User: How can a small helical protein grip a surface that mixes greasy and aromatic side chains with exposed backbone and scattered charges? The target is a flavodoxin domain-containing protein from Bacillota.

Target sequence: MSRVIIYKSKTGHTERYARMLSKELNIPCYSYNDAKVSENDEIIFLSYIYAYKIMGLSKILKRYKVKVIIAVGALAYSKDYLNTLKDANNIKLPFFYLRGGIDYSKLNFFFRKFLPVIGKGIAKDDKELLNLFKNGGDFVTKDNLNEVLNYLK

Starting minibinder: MSIKEVKEKVEEIANRLGIISLKSASGIADAIKQMKALLKEVEELFEHQKEVAESSNSEEAKKLLELISLLAELALRLLLKLKKKEAQ

The two are predicted to dock like this:
């Protein structure tokens, strides 16, 4: 019985966090599609959020002994957002959220047209969200792992 | 549904999101009801576009899926803000 990391990544942000975590904990990590782990291994699962759903979660929970779930998403952390994600995915395990990013080139067409309207409703209270919609971002950093590492070490 | 039709739906949903956000102060319970309906529509559009993007190598289809995903997360975040306001 050993601890291993399984990650499911679309744009690389989740993979970067998985590799950092693997280095800090000195345990192996595997891509979701290529994982060669025992059913008796204890799994730390990292995956990206797509429309507030954690991709691959249902299948990984059925197959392996998952101990921790880590979601990677584009929006800034808040406790309310974490709790809503937990509820929306019916998570009953230790759950963490890490901020990944948005590819700026994929945002320009849509947000130029609608950013003023959306921003007015939100920008009163959320300059960071307005900036994210305007500029995109890559928020992957080792410091975001501190809470996860404190839990796992 | 074609890429053009999905883009038109995305634009319509984004416009409604903005309108609900701007009008929420004058009717928070109604705004919550409208946001719940909008979130369901966005989720349905996401599932459709995910299937399209998986069966296609089109970068345009993949970019559109990314926008729909972000739109769903934004709608959820705004719904949470509205529910918190209503509880106060």
């Amino acid at each position: 019985m050993s601890r291993v990391i399984i990650y499911k990544s679309k744009t690389g942000h989740t993979e970067r966090y998985a590799r950092m975590l693997s280095k800090e904990l000195n345990i192996p990590c595997y891509s979701y599609n290529d994982a060669k782990v025992s059913e008796n291994d204890e799994i730390i699962f990292l995956s990206y959020i797509y429309a507030y759903k954690i991709m691959g979660l249902s299948k990984i929970l059925k197959r392996y002994k998952v101990k921790v779930i880590i979601a990677v998403g584009a929006l800034a952390y808040s406790k309310d957002y974490l709790n809503t994600l937990k509820d929306a995915n019916n998570i009953k395990l230790p759950f963490f959220y890490l901020r990944g990013g948005i590819d700026y080139s994929k945002l320009n067409f849509f947000f130029r047209k609608f950013l003023p309207v959306i921003g007015k409703g939100i920008a009163k209270d959320d300059k960071e969200l307005l900036n994210l919609f305007k500029n995109g971002g890559d928020f992957v950093t080792k410091d975001n792992l501190n809470e996860v590492l404190n839990y796992l070490k | 549904m074609s890429i053009k039709e999905v883009k038109e739906k995305v634009e319509e949903i984004a416009n409604r999101l903005g309108i609900i956000s701007l009008k929420s102060a004058s009717g928070i319970a109604d705004a919550i009801k409208q946001m719940k309906a909008l979130l369901k529509e966005v989720e349905e559009l996401f599932e459709h576009q995910k299937e399209v993007a998986e069966s296609s190598n089109s970068e345009e289809a993949k970019k559109l899926l990314e926008l729909i995903s972000l739109l769903a997360e934004l709608a959820l975040r705004l719904l949470l803000k509205l529910k918190k306001k209503e509880a106060q």

Expert: It has to cover the greasy parts without leaving polar groups buried and unpaired. Here the binder's third helix supplies most of the contacts, helped by the other two. All structures and binding outcomes in this discussion are computed, not measured. Each step modifies the best design so far, the incumbent, and is judged against it.

User: The first step swaps the binder's arginine 16 to lysine and valine 42 to isoleucine. Neither has a lasting contact with the target. Does this weaken or strengthen binding?

Expert: Neither; predicted binding is steady. The new side chains are chemically similar and also stay off the target, so the starting design remains the incumbent.

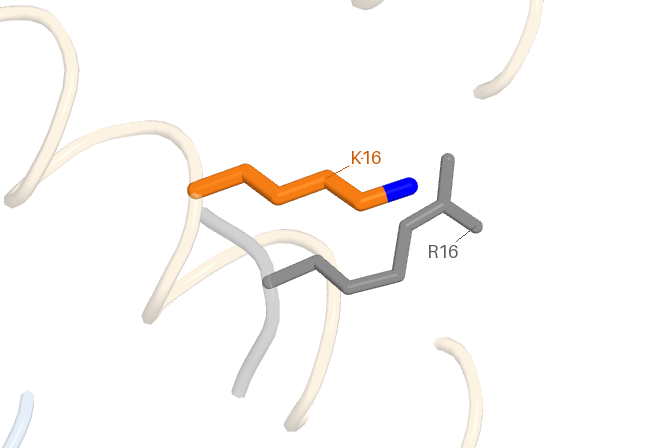
Arginine 16 to lysine, with the old side chain gray and the new one orange; target residues, blue in close-ups, are too distant to appear. The close-ups each come from a single predicted structure, whose polar contacts are dashed; a bond that most other predictions lack is treated as absent in the text.

User: Next come lysine 63 to aspartate and leucine 74 to phenylalanine. Lys63 rests against the target's Lys106, and Leu74 against its Ile122, Leu129 and Phe133. Would you expect the complex to be destabilised?

Expert: No, it is likely stabilised, and both swaps are kept. Phe74 reaches the target's Ile118, Ala123, Leu129, Leu130 and Phe133, plausibly filling that greasy pocket better. Asp63 stays beside Lys106, now with a complementary charge. Either could be responsible.

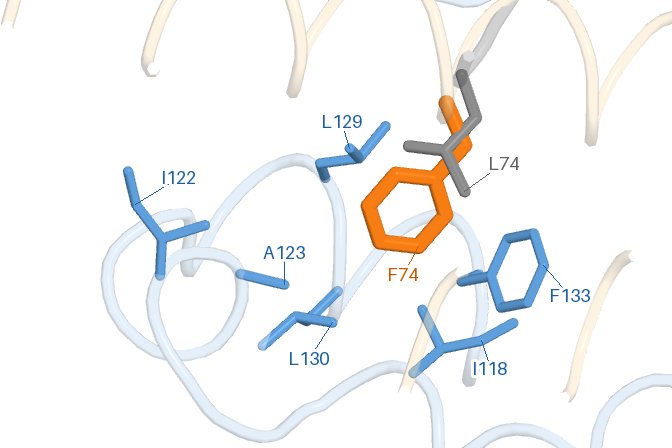
Leucine 74 to phenylalanine, with target Ile118, Ile122, Ala123, Leu129, Leu130 and Phe133.

User: Evaluate alanine 72 to glutamate with leucine 80 to tyrosine. Ala72 sits on the target's Ala51, and Leu80 grazes its Thr84. Better binder, worse or equivalent?

Expert: A far worse binder by prediction, and it is discarded. No reliable bound arrangement emerges, so the new contacts are unknown. A large, charged residue may not fit where alanine did, but the tyrosine could also be at fault.

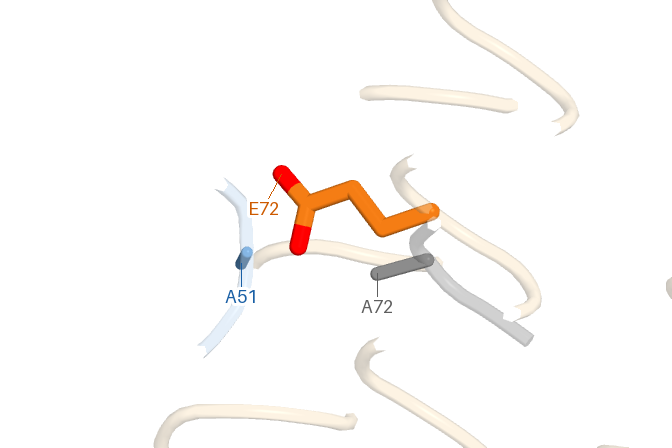
Alanine 72 to glutamate, beside target Ala51.

User: Glu66 forms a salt bridge with the target's Lys10 and touches its Leu107. Does glutamate 66 to arginine leave binding unchanged?

Expert: Yes, it is about unchanged in the model, and the incumbent stays. Arg66 gives up the salt bridge but lies against the target's Tyr50 and Leu107. That ion pair seems dispensable, or the packing compensates.

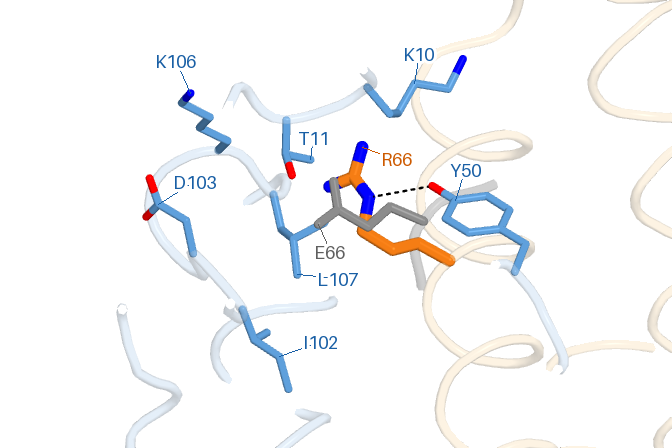
Glutamate 66 to arginine, with nearby target residues including Lys10, Tyr50 and Leu107.

User: Take lysine 50 to arginine, glutamate 73 to leucine and leucine 78 to alanine. Lys50 brushes the target's Met55, and Leu78 touches its Ala123. Glu73 hydrogen-bonds to its Tyr81 and the backbone of Ala51 and Tyr52. Is binding weakened or strengthened?

Expert: Weakened, the prediction says, so all are dropped. The binder shifts, Leu73 touches only the target's Leu75, Ala78 loses contact, and Arg50 still brushes Met55. Leucine cannot satisfy the backbone groups that glutamate did, a likely cost, although the swaps can't be separated.

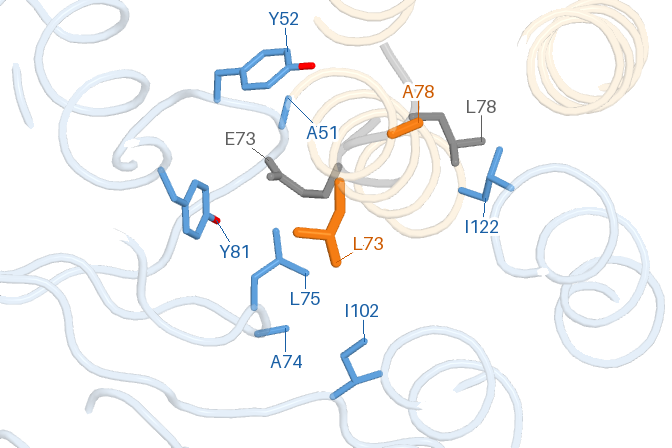
Glutamate 73 to leucine and leucine 78 to alanine, with target residues including Ala51, Tyr52, Leu75 and Tyr81.

User: Leu67 lies on the target's Phe110 and Phe111. Would leucine 67 to phenylalanine destabilise the complex?

Expert: No, the complex is likely stabilised, and this becomes the incumbent. Phe67 keeps both partners and adds the target's Phe114 and Phe133. As the only swap it earns the credit, probably because a broad ring nestles well among other rings.

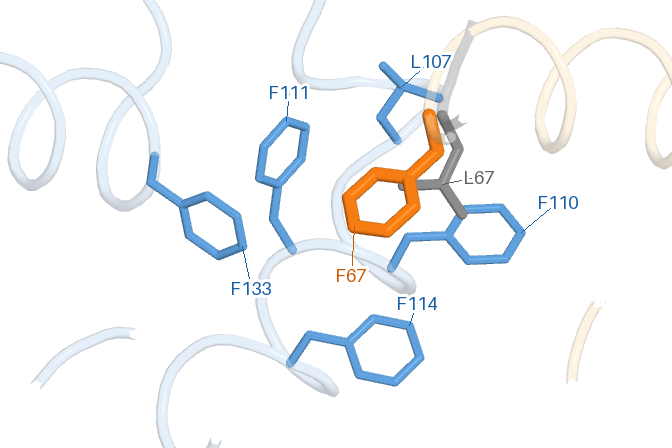
Leucine 67 to phenylalanine, with target Leu107, Phe110, Phe111, Phe114 and Phe133.

User: How do leucine 22 to arginine and leucine 70 to phenylalanine rate together? Leu22 touches the target's Lys120 and Gly121, and its backbone bonds to Lys124. Leu70 meets the target's Ile102 and Phe111.

Expert: They give a better predicted binder and are carried forward. Phe70 extends to the target's Lys106, Leu107 and Phe133, while Arg22 retains only Lys120. Fuller hydrophobic packing is a plausible cause, though the binder's Ser21 also gains hydrogen bonds to the target's backbone.

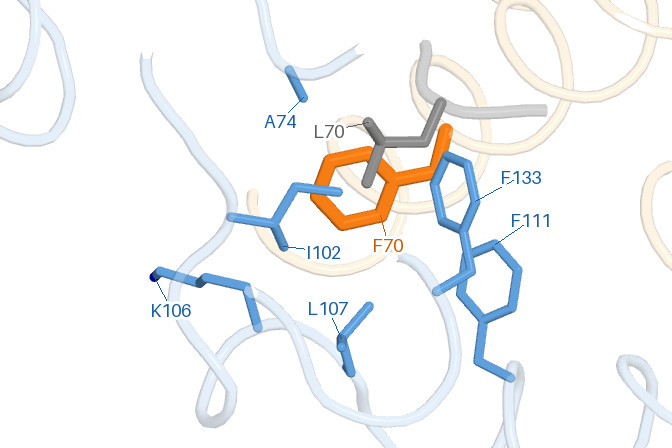
Leucine 70 to phenylalanine, with target residues including Ile102, Leu107, Phe111 and Phe133.

User: Now glutamate 66 to aspartate and leucine 76 to phenylalanine. Glu66 pairs with the target's Lys10 and bonds to its Tyr50; Leu76 lies against its Tyr52, Tyr81 and Thr84. Does binding stay the same?

Expert: No, predicted binding falls sharply, and the incumbent stands. Asp66 keeps both partners, and Phe76 adds the target's Leu85 and Ala88. However, the binder's Ser21 loses backbone bonds to the target, so the ring may be nudging the binder out of place.

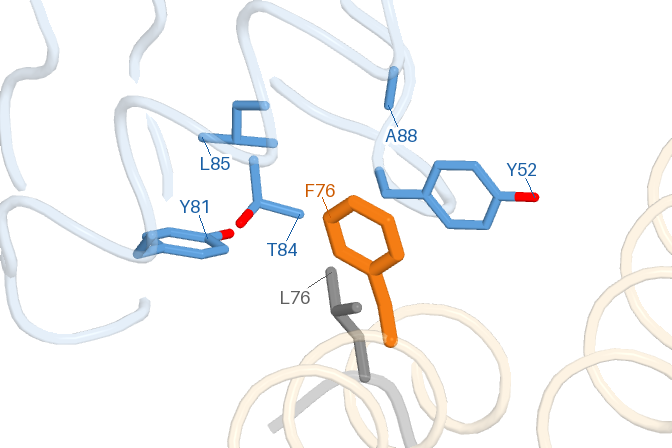
Leucine 76 to phenylalanine, with target Tyr52, Tyr81, Thr84, Leu85 and Ala88.

User: Consider lysine 7 to tryptophan and phenylalanine 74 to tyrosine. Lys7 touches the target's Phe110, and Phe74 occupies the pocket around its Ile118, Leu129 and Phe133. Weaker or stronger?

Expert: Much weaker in the model, so neither is kept. Trp7 spreads over the target's Phe109, Phe110, Lys113 and Phe114. Tyr74 bonds to the backbone of Ile118 but loses Leu115, Ala123 and Leu130. A hydroxyl may suit this oily pocket poorly, though the tryptophan could share the blame.

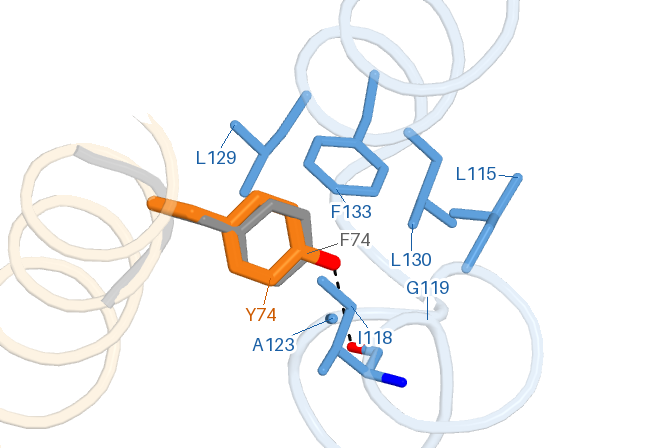
Phenylalanine 74 to tyrosine, with target residues including Leu115, Ile118, Leu129 and Phe133.

User: Leu65 touches the target's Tyr50, and Lys85 its Ile122. Would you expect leucine 65 to valine with lysine 85 to tryptophan to destabilise the complex?

Expert: No, stability likely stays about the same, and the incumbent is retained. Each new side chain keeps its predecessor's partner, suggesting that these positions tolerate some change in size.

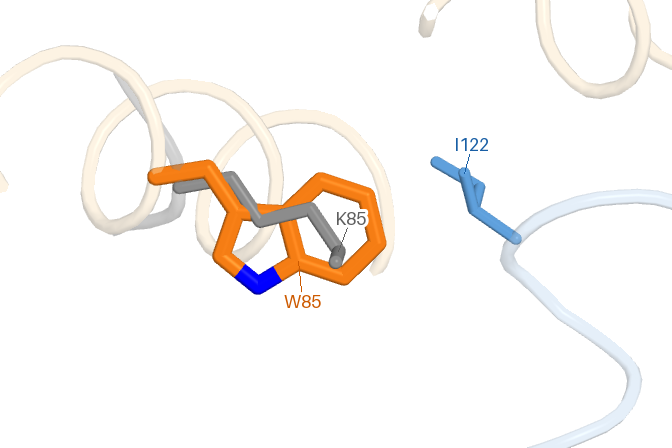
Lysine 85 to tryptophan, beside target Ile122.

User: Evaluate serine 69 to alanine with glutamate 73 to aspartate. Ser69 lies on the target's Tyr50 and Ala51, bonding to the latter's backbone. Glu73 bonds to the target's Tyr81 and Tyr52 backbone, and touches Leu75.

Expert: A better binder, as modelled, and the new incumbent. Ala69 preserves the packing without the hydrogen bond, while Asp73 bonds to the backbone of both Ala51 and Tyr52. The shorter acid may fit this loop more neatly, taking over the serine's role, but neither swap is tested alone.

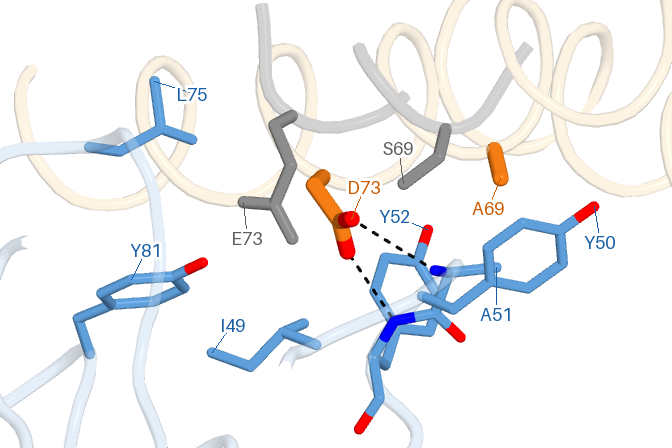
Glutamate 73 to aspartate and serine 69 to alanine, with target residues including Tyr50, Ala51 and Tyr52.

User: On the first helix we have lysine 7 to glutamate, alanine 14 to serine and isoleucine 19 to glutamate. Lys7 touches the target's Phe110, Ala14 its Val117 and Ile118, and Ile19 just reaches its Gly121. Is binding unchanged?

Expert: No, predicted binding goes up, and all three are adopted. Glu7 lies on the target's Phe110 and Phe114 and forms a salt bridge with Lys113. Ser14 keeps Val117, and Glu19 remains marginal. The charge pairing is an appealing explanation, though not an isolated one.

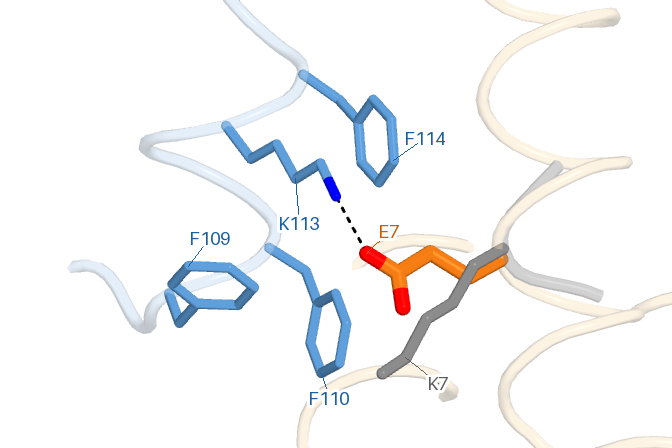
Lysine 7 to glutamate, with target Phe109, Phe110, Lys113 and Phe114.

User: Val10 rests on the target's Phe114, and Leu76 on its Tyr52 and Thr84. Does valine 10 to alanine with leucine 76 to phenylalanine weaken or strengthen binding?

Expert: It weakens predicted binding greatly, and is set aside. Ala10 no longer holds Phe114, while Phe76 adds the target's Tyr81, Leu85 and Ala88. Either the lost packing or the extra bulk could be costly.

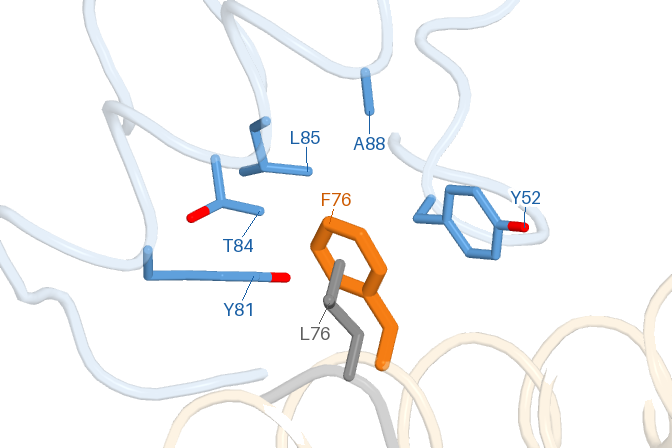
Leucine 76 to phenylalanine, amid target Tyr52, Tyr81, Thr84, Leu85 and Ala88.

User: Suppose leucine 76 to phenylalanine comes with glutamate 59 to lysine instead. Leu76 has the same partners, and Glu59 has no stable target contact. Is the complex destabilised?

Expert: Yes, it is likely destabilised severely, so the incumbent stays. Lys59 is also clear of the target, while Phe76 touches its Tyr52, Tyr81 and Thr84. Three large losses with different companion swaps point to Phe76, although its contacts don't show why.

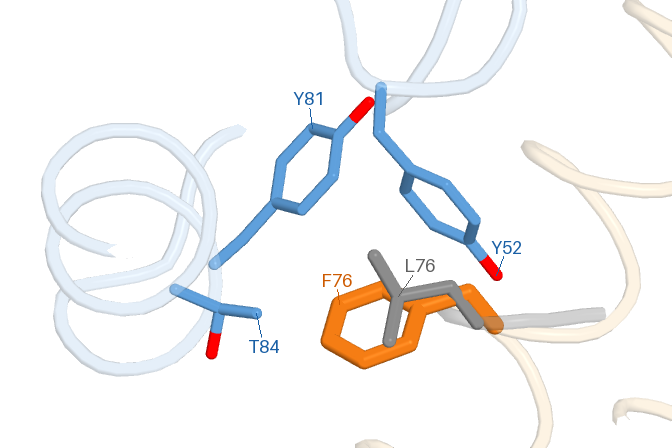
Leucine 76 to phenylalanine, with target Tyr52, Tyr81 and Thr84.

User: Arg77 lies against the target's Leu75 and Tyr81 and bonds to the backbone of its Ala76 and Tyr77. Is arginine 77 to histidine better, worse or equivalent?

Expert: Equivalent by prediction, so arginine remains. His77 preserves the packing and the bond to Ala76, which may be all this position needs.

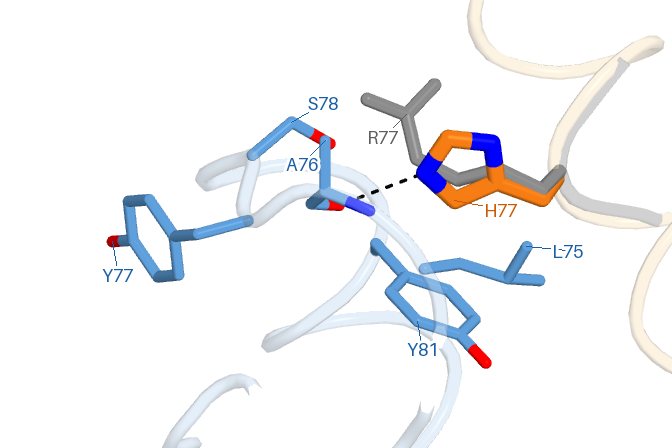
Arginine 77 to histidine, with target Leu75, Ala76, Tyr77, Ser78 and Tyr81.

User: Next are glycine 18 to serine, arginine 22 to glycine and phenylalanine 70 to leucine. Gly18 and Arg22 skim the target around Gly121, while Phe70 contacts its Ile102, Phe111, Leu115 and Phe133. Do they leave binding unchanged?

Expert: No, computed binding drops steeply, and they are rejected. Ser18 bonds to the target's backbone at Val117 and Gly121, Gly22 hardly makes contact, and Leu70 loses Ile102 and Leu115. That fits a preference for phenylalanine at 70, but position 22 changes both here and in the earlier gain.

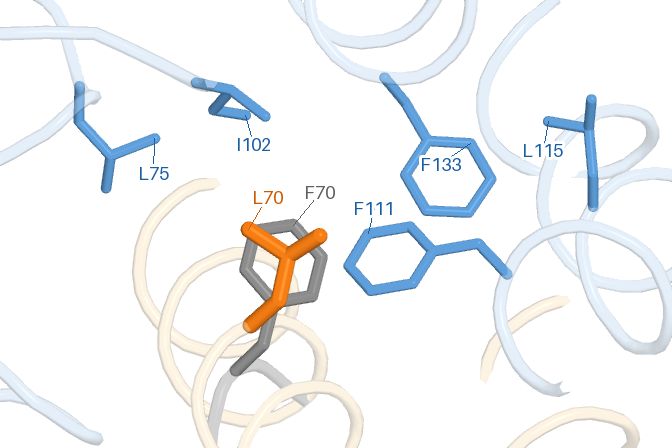
Phenylalanine 70 to leucine, with target Leu75, Ile102, Phe111, Leu115 and Phe133.

User: Glu60 touches the target's Phe110, and Leu80 its Tyr81. Do glutamate 60 to aspartate and leucine 80 to proline weaken or strengthen binding?

Expert: They weaken it in the prediction and are not kept. Asp60 scarcely reaches Phe110, and Pro80 contacts the target's Asp80 instead of Tyr81. Proline lacks the backbone hydrogen that a helix relies on, so distortion may add to the lost packing.

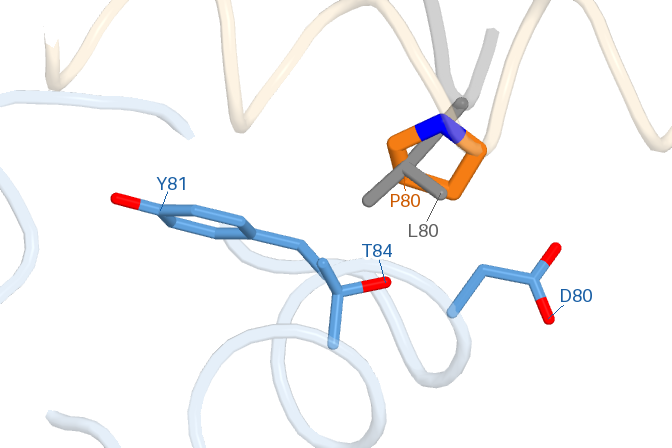
Leucine 80 to proline, with target Asp80, Tyr81 and Thr84.

User: Would asparagine 15 to tryptophan with leucine 76 to tryptophan destabilise the complex? Asn15 grazes the target's Val117, and Leu76 sits on its Tyr52 and Thr84.

Expert: Yes, it is likely destabilised, and the incumbent holds. Trp15 still only grazes Val117, while Trp76 adds the target's Tyr81, Leu85 and Ala88. The loss is milder than with phenylalanine, so size alone is an unlikely explanation; this spot may simply suit leucine's shape better than a ring.

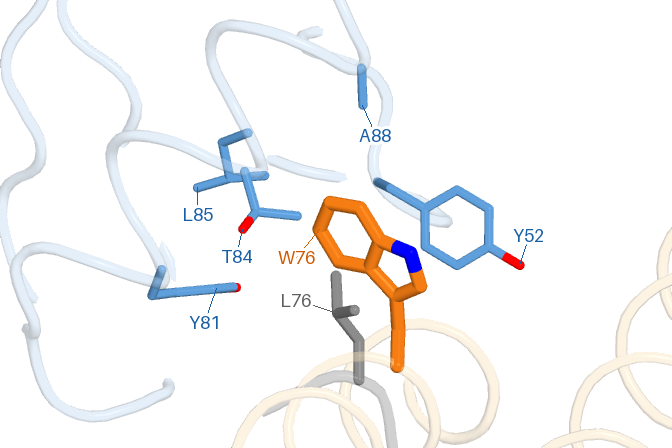
Leucine 76 to tryptophan, with target Tyr52, Tyr81, Thr84, Leu85 and Ala88.

User: Which design comes out best overall?

Expert: The one from the twelfth step, predicted to bind far better than the start, with a confidently modelled interface. It carries the swaps to Glu7, Ser14, Glu19, Arg22, Asp63, Phe67, Ala69, Phe70, Asp73 and Phe74.

Final sequence: MSIKEVEEKVEEISNRLGEISRKSASGIADAIKQMKALLKEVEELFEHQKEVAESSNSEEAKDLLEFIAFLADFALRLLLKLKKKEAQ

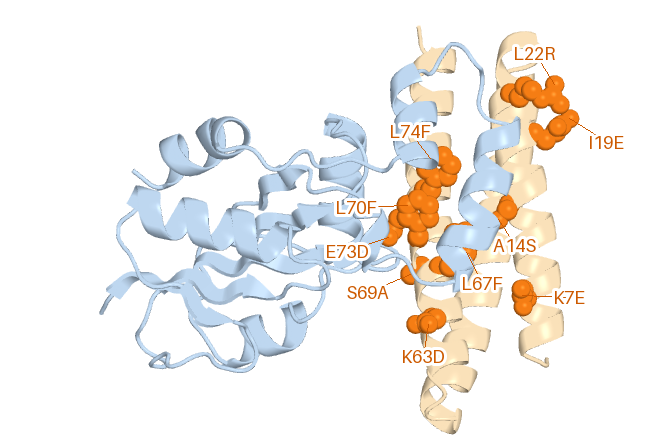
The whole final complex, with the target pale blue, the binder pale orange and the side chains that differ from the start as orange spheres.

User: So what does this target want from a binder?

Expert: The predictions favor phenylalanines at binder positions 67, 70 and 74, covering the hydrophobic surface around the target's Phe111, Phe114, Ile118 and Phe133. Only the one at 67 is credited on its own. Against the target's Tyr50 to Tyr52 loop, they favor small residues at binder positions 69 and 72 and an aspartate at 73 to bond with the backbone. They also favor an acid at 7 near the target's Lys113, and leucines at 76 and 80. Binder positions 65, 66, 77 and 85 look more forgiving.

The clearest thing to avoid is an aromatic ring at 76, even though it touches more of the target. On weaker evidence, since other swaps come with them, the predictions also disfavor glutamate at 72, leucine at 73, tyrosine at 74, and proline or tyrosine at 80.